Client: The site I want to cover mixes hydrophobic side chains, small glycines and alanines, and charges of both signs. How does a binder suit all of them? The target is the ubiquinol-cytochrome c chaperone from Aliidongia.

Target sequence: MAFAHLFGHSPEKIAAAAVHRAAVDQARLVPFYAEHGVPDTLDGRFEMIILHVFLVLHRLRGVAEAEKFGQTLYDVLFADMDRALREMGTGDLSVGKQVKRMAEGFAGRIKAYRDGLAGTTDLHDALRRNLYGTVAPRDEDLAFLAAYVRRQEQALAGQDVAEITAGRIAFAAL

Starting minibinder, 75 residues: DDDAIQLYFDLLFYLIFDGPDDYDIDDDGTIRGPSATFTIEEILDDDNDDIFASDPAARELIRRKRRLKRRLRRR

Computed backbone of the complex, before any changes:
């Protein structure tokens, strides 16, 4: 399994696991689903985790000393997703093939969120496609999530890279 | 096998983290650069370097691929 060894005791793996756990905990906050229309399905829950890991990688983008940490966080995410999919009995696709498809989908989502935050495309369209999929969100759901993502971008921008790569991250309140 | 899989993920991570900005990517992994359409698999095949070298995004990925391959040989 390509990512099985990521959960060793190296300080960097421990820190990345802590940041991944924080992203998962934030992504699980009930109001996203109960009040803001995110589908309360496996896919919607995965998409929220992806969104929060994106926010961390976005904060670290272009910071040379954070590249190894960013790679480790990326690997932790995919190891967790691969484990979850295998536990659900998604089939016996080769590890490389299955994980490769997940990584390609992740790359597309990252690009869409990044372009949306940069203003070269509409962030609402990225959120609609990635987060709501086949569900039609209300305009206020999209407005809430877009504002939420921008608040998180701002909050993370104010946190030291050294703290984040040591495993200490604080998402802004919902 | 394991090296090939690792190289694929390392290059894809580079694309999203520090790589070029001028591209689009589909959920199936197809990358549309300014002048060419390609996949990470195609970039990893050294025989394709000349085919994609004129595309700015592919060129950056080819350069990174070569660095990653050198790193794998050293271990």
């Amino acid at each position: 399994m390509a990512f099985a060894h990521l959960f060793g005791h190296s300080p960097e793996k421990i820190a990345a696991a802590a940041v991944h756990r924080a992203a998962v905990d934030q992504a699980r906050l009930v109001p996203f689903y109960a009040e803001h229309g995110v589908p309360d399905t496996l896919d919607g829950r995965f998409e929220m985790i992806i969104l929060h890991v994106f926010l961390v990688l976005h904060r670290l983008r272009g910071v040379a000393e954070a590249e190894k940490f960013g790679q480790t966080l990326y690997d932790v995410l995919f190891a967790d997703m691969d484990r979850a999919l295998r536990e659900m009995g998604t089939g016996d696709l080769s590890v490389g093939k299955q994980v490769k498809r997940m990584a390609e989908g992740f790359a597309g989502r990252i690009k869409a969120y990044r372009d949306g935050l940069a203003g070269t495309t509409d962030l609402h369209d990225a959120l609609r496609r990635n987060l709501y999929g086949t569900v039609a969100p209300r305009d206020e759901d999209l407005a809430f999530l877009a504002a939420y993502v921008r608040r998180q971008e701002q909050a993370l921008a104010g946190q030291d890279v050294a703290e984040i790569t040591a495993g200490r991250i604080a998402f802004a309140a919902l | 096998d394991d090296d090939a899989i690792q190289l694929y993920f390392d290059l894809l991570f580079y694309l999203i983290f520090d790589g070029p900005d001028d591209y689009d990517i589909d959920d199936d992994g197809t990358i549309r650069g300014p002048s060419a359409t390609f996949t990470i698999e195609e970039i990893l095949d050294d025989d394709n370097d000349d085919i994609f070298a004129s595309d700015p995004a592919a060129r950056e990925l080819i350069r990174r691929k070569r660095r990653l391959k050198r790193r794998l040989r050293r271990r």

Consultant: It has to bury the nonpolar surface of these helices while leaving charged groups either water or a partner. Every structure and binding effect we discuss is a prediction, and none has been measured.

Client: What happens with Y23H and D26E in the binder?

Consultant: The design underperforms the start in silico by a wide margin. Binder Y23, in a loop, rests against target K111 and hydrogen-bonds to R114. The shorter histidine loses both contacts, keeping only a backbone hydrogen bond to K111. Position 26 merely grazes the target either way, so Y23H is the likelier cause.

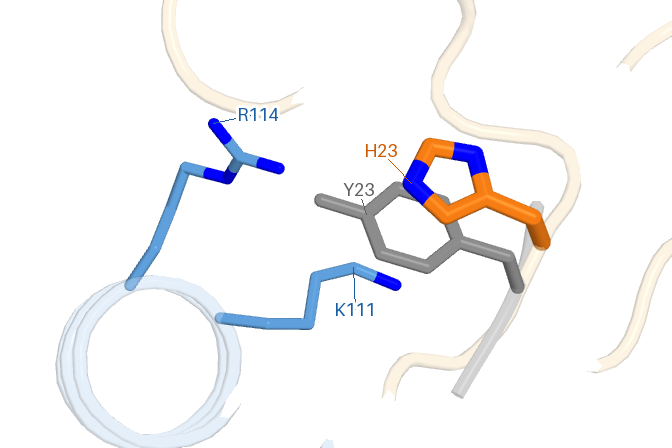
Y23H, with the old side chain in gray, the new one in orange, and target K111 and R114 in blue. Throughout, dashed lines are the polar contacts of just the one model drawn; only those that persist from model to model count as bonds in the text.

Client: And F9N, D27P and D28E?

Consultant: They are expected to reduce affinity sharply. F9, on the binder's first helix, nestles among target F3, Y74, V99, K100 and A103. Polar asparagine probably suits that largely hydrophobic patch poorly, though proline could also distort the loop. The variant has no reliable placement to settle the question.

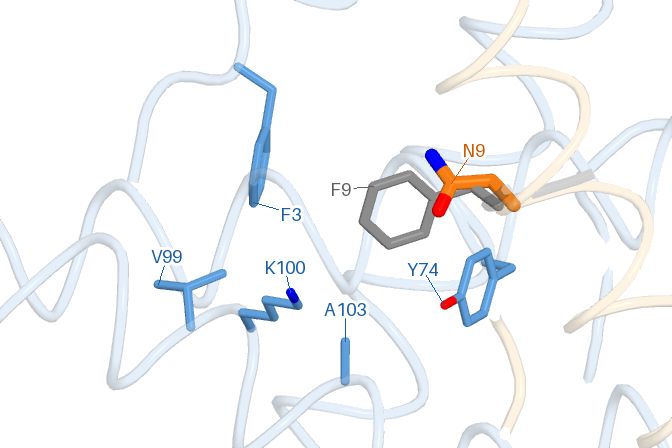
F9N with target F3, Y74, V99, K100 and A103.

Client: How about I5M with Y23K?

Consultant: This pair also underperforms heavily in silico. Binder I5 lies against target G96, and lysine at 23 would bring positive charge near target K111 and R114. Repulsion is plausible, but the new contacts are uncertain.

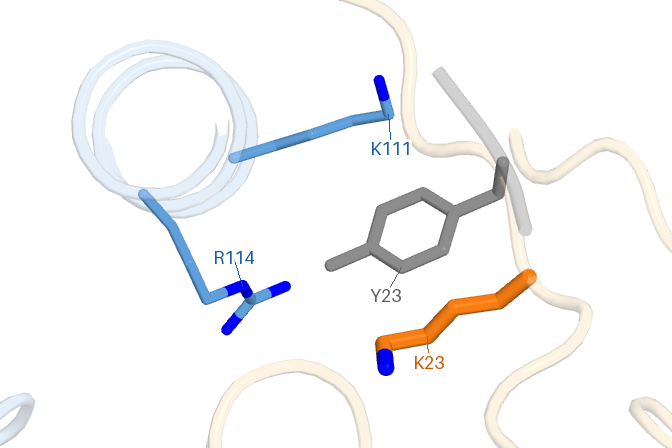
Y23K beside target K111 and R114.

Client: What do F13M and Y23R do?

Consultant: They are expected to reduce affinity greatly, so the start remains the running best. Binder F13 covers target G70, Q71 and Y74, where glycine leaves room for a broad ring. Two aromatic contacts are replaced at once, and with no dependable model of the complex, I cannot divide the blame.

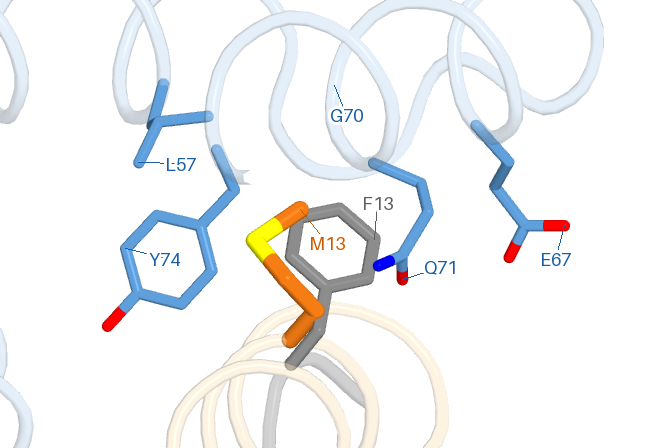
F13M with target L57, E67, G70, Q71 and Y74.

Client: What about D18N and D27N?

Consultant: This design outperforms the start in silico and becomes the running best. Binder D18 sits near the like charge of target E67, whereas neutral asparagine hydrogen-bonds to it. N27, like the aspartate before it, brushes target E104 and G105. Easing repulsion may explain the gain, which comes despite a lost salt bridge between binder D21 and target R114.

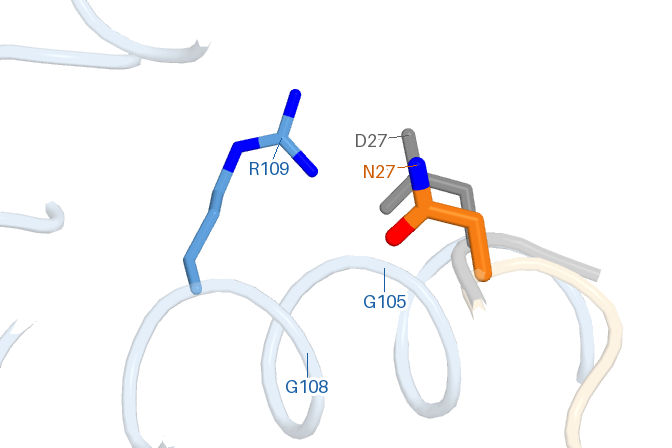
D27N near target G105, G108 and R109.

Client: From there, what of D10T, N18V and D21E?

Consultant: In silico, they underperform the running best severely. Valine cannot reproduce N18's side-chain hydrogen bond to target E67. The other replacements put D10's bond to target Q71 and D21's salt bridge with target R61 at risk. No trustworthy arrangement emerges to show which matters.

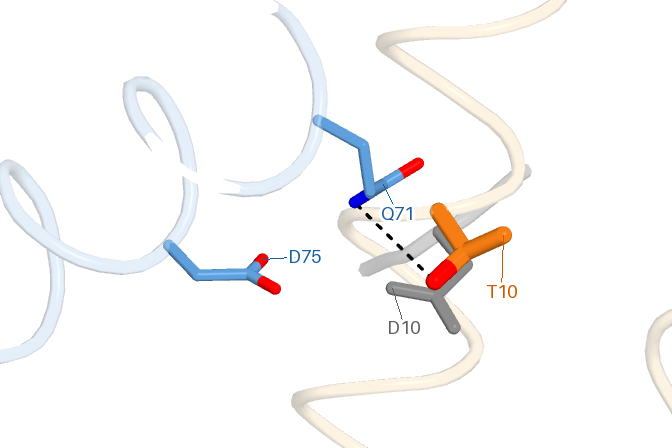
D10T with target Q71 and D75.

Client: And F9Y with G29Y?

Consultant: The pair is expected to reduce affinity substantially. Binder Y9 gains hydrogen bonds to target D75 but gives up packing on V99 and A103, suggesting that the hydroxyl draws the ring off the hydrophobic patch. Y29 only skims target R109, although replacing a glycine could strain the binder's strand.

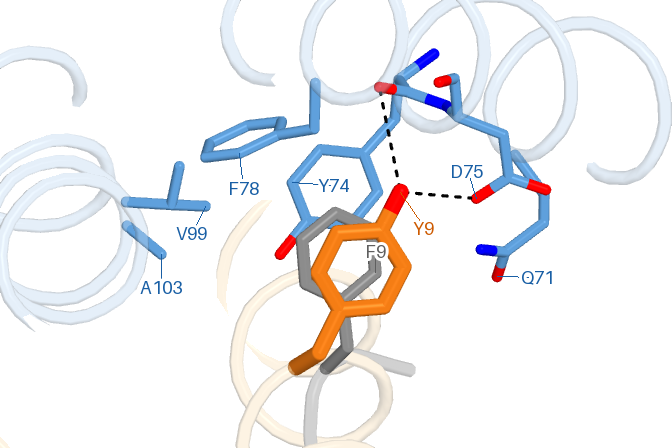
F9Y among target Q71, Y74, D75, F78, V99 and A103.

Client: How do Q6A, F17L and N27T fare?

Consultant: They underperform markedly in silico. Binder Q6 and N27 have only glancing contacts, while F17, at the end of the first helix, presses against target L60, R61 and E67. Leucine may fill that space less well, but the variant's position is unresolved.

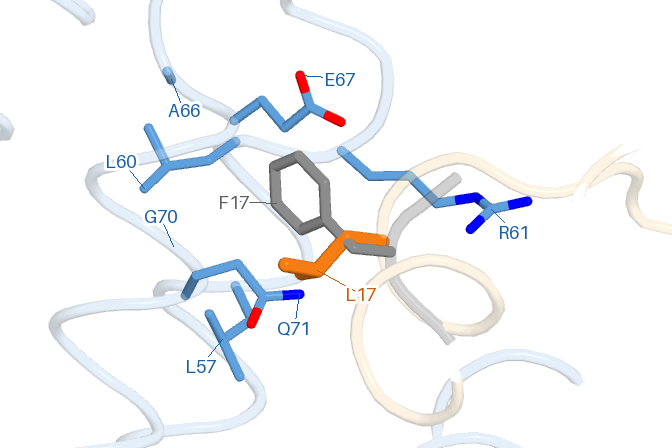
F17L with target residues including L57, L60, R61 and E67.

Client: What about F17R, Y23D and D28H?

Consultant: These are expected to reduce affinity steeply. Arginine would put positive charge beside target L60 and R61, and aspartate removes the ring lying against K111. D28 is peripheral. With no convincing placement, I am inferring from the old contacts.

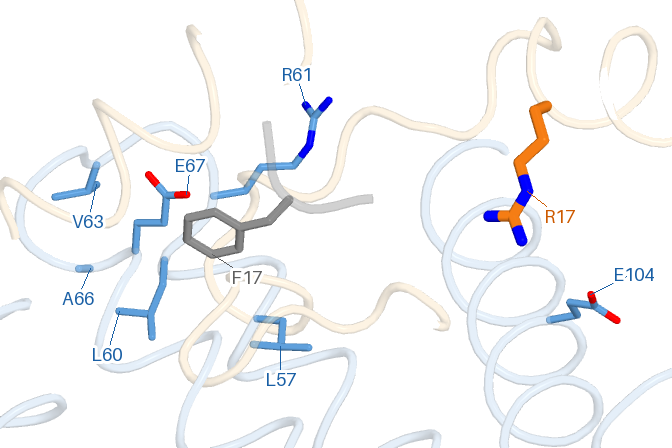
F17R laid onto the earlier design's pose, with target residues including L57, L60, R61 and E67.

Client: And Q6E with L12Y?

Consultant: That design outperforms the running best in silico, and both replacements carry forward. On the first helix, L12 contacts only target A103, while Y12 spans A103, E104 and A107. Small alanines plausibly leave room for the larger ring. E6 has no lasting contact, but its contribution is not isolated, and binder D10 also loses its contacts with target Q71 and D75.

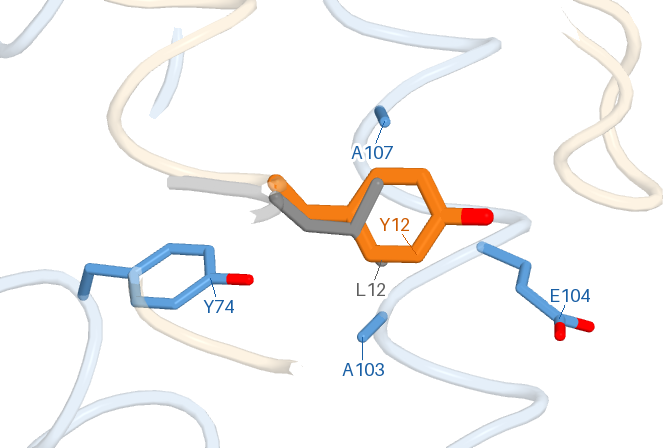
L12Y with target Y74, A103, E104 and A107.

Client: What comes of F9L, F52Y and R64K?

Consultant: They are expected to enhance affinity, giving a new running best. Binder L9 keeps phenylalanine's contacts with target F3, Y74, F78, V99 and A103, so a ring appears unnecessary here. Position 52 stays off the interface, and K64 loses arginine's salt bridge with target E67. Binder D10 regains its bond to Q71, but the contacts do not clearly explain the gain.

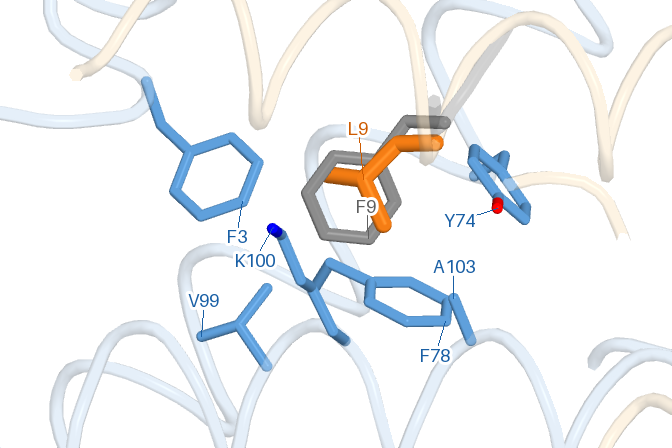
F9L among target F3, Y74, F78, V99, K100 and A103.

Client: How about I16F and Y23D?

Consultant: The design underperforms drastically in silico. Binder I16 fits against target F106, A107 and I110, with backbone hydrogen bonds to R61 and R114. Phenylalanine might crowd that spot, yet losing Y23 could suffice alone, and no credible complex distinguishes the two.

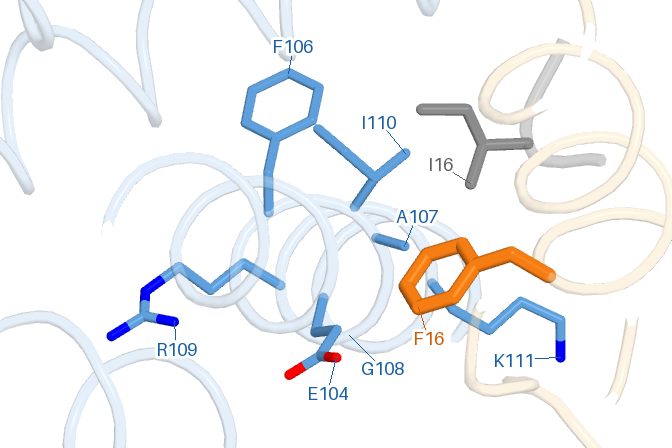
I16F laid onto the earlier design's pose, with target residues including F106, A107 and I110.

Client: And D2L with I25V?

Consultant: They are expected to reduce affinity, and neither is kept. On the binder's first strand, I25 reaches target A107, G108 and K111, while the shorter valine misses K111. L2 adds contact with target A2 but loses aspartate's hydrogen bond to the M1 backbone. Either loss could matter.

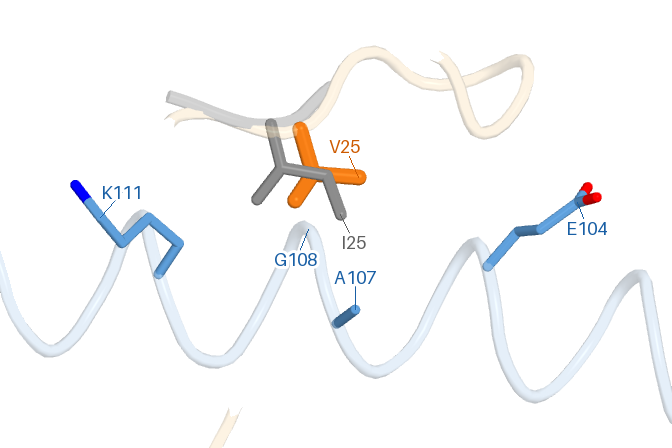
I25V with target E104, A107, G108 and K111.

Client: What do Y8T and R63E do?

Consultant: The design performs about the same in silico, so the running best stands. Binder Y8 lies along target K100 and E104 and hydrogen-bonds to E104, whereas threonine scarcely reaches K100. Position 63 has no stable contact either way. Y8 may therefore be dispensable, unless R63E offsets its loss.

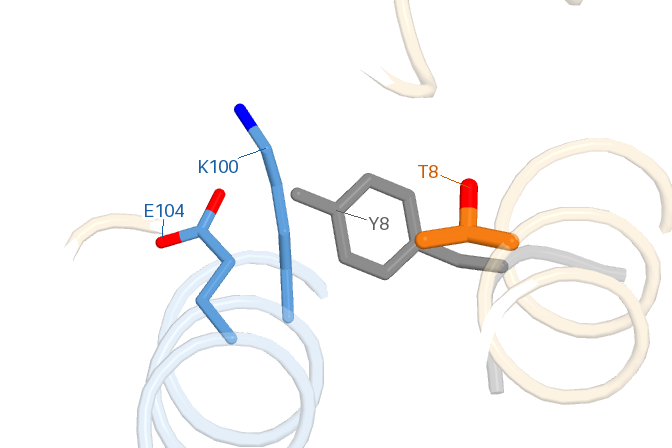
Y8T beside target K100 and E104.

Client: What about G19A and D50A?

Consultant: Together they outperform in silico and join the running best. Binder A19 keeps glycine's backbone hydrogen bond to target R61 and may stiffen the loop. A50 removes a negative charge away from the interface. Meanwhile, binder F17 gains contact with target L57, and D21 trades a salt bridge with R61 for one with K111. Neither replacement can take sole credit.

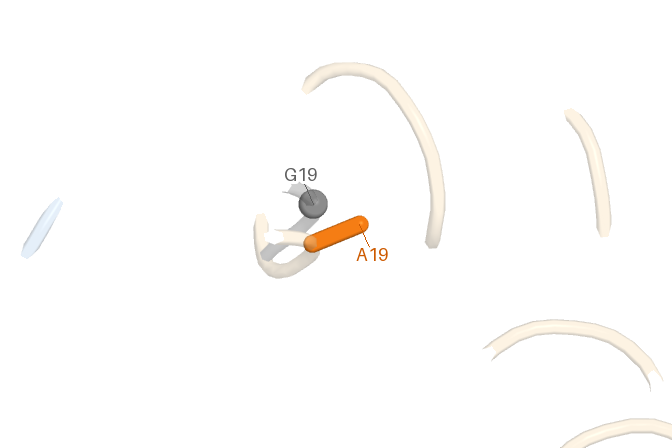
G19A, with no target residue close enough to be drawn.

Client: And A19V with D21E?

Consultant: This pair is expected to reduce affinity. Binder V19 keeps the backbone bond to target R61, but E21 loses aspartate's salt bridges with K111 and R114. The charge is unchanged, so the extra length may misplace it, though valine could also shift the loop.

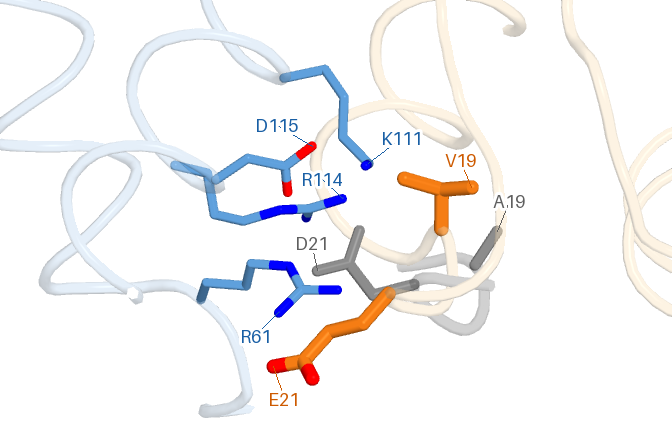
D21E and A19V with target R61, K111, R114 and D115.

Client: Which design is best overall?

Consultant: The one carrying Q6E, F9L, L12Y, D18N, G19A, D27N, D50A, F52Y and R64K. It far outperforms the start in silico, and its interface is predicted with confidence.

Final sequence: DDDAIELYLDLYFYLIFNAPDDYDIDNDGTIRGPSATFTIEEILDDDNDAIYASDPAARELIRKKRRLKRRLRRR

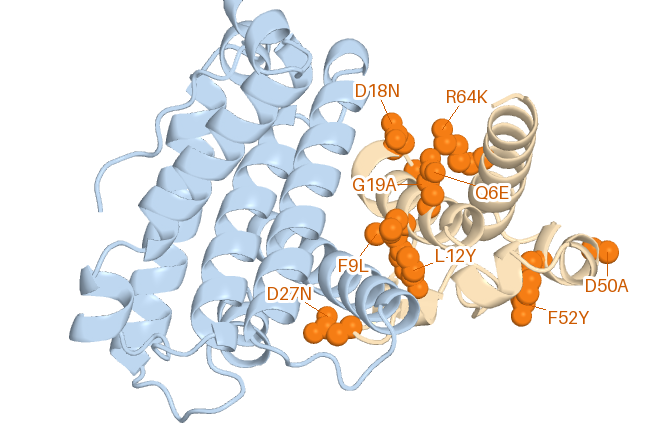
The final complex, with the target in pale blue, the binder in pale orange, and side chains that differ from the start as orange spheres.

Client: So what does this target want from a binder?

Consultant: The predictions favor a helix with a hydrophobic face: leucine at 9 against target Y74, F78 and V99, tyrosine at 12 over A103 and A107, phenylalanines at 13 and 17 against G70 and L60 respectively, and isoleucine at 16 beside F106 and I110.

Around that face, they favor neutral asparagines at 18 and 27, which in the final model hydrogen-bond to target E67 and to G105, R109 and N130, respectively. They also favor a small alanine at 19, aspartate at 21 and tyrosine at 23 engaging target K111 and R114, and isoleucine at 25 reaching K111.

They argue against polar groups at 9, extra bulk at 16, glutamate at 21, acidic residues facing target E67, and losing the aromatic side chains at 13, 17 or 23. Every design that replaces Y23 underperforms greatly in silico, but replacements always come in groups, so each single-position preference remains an inference.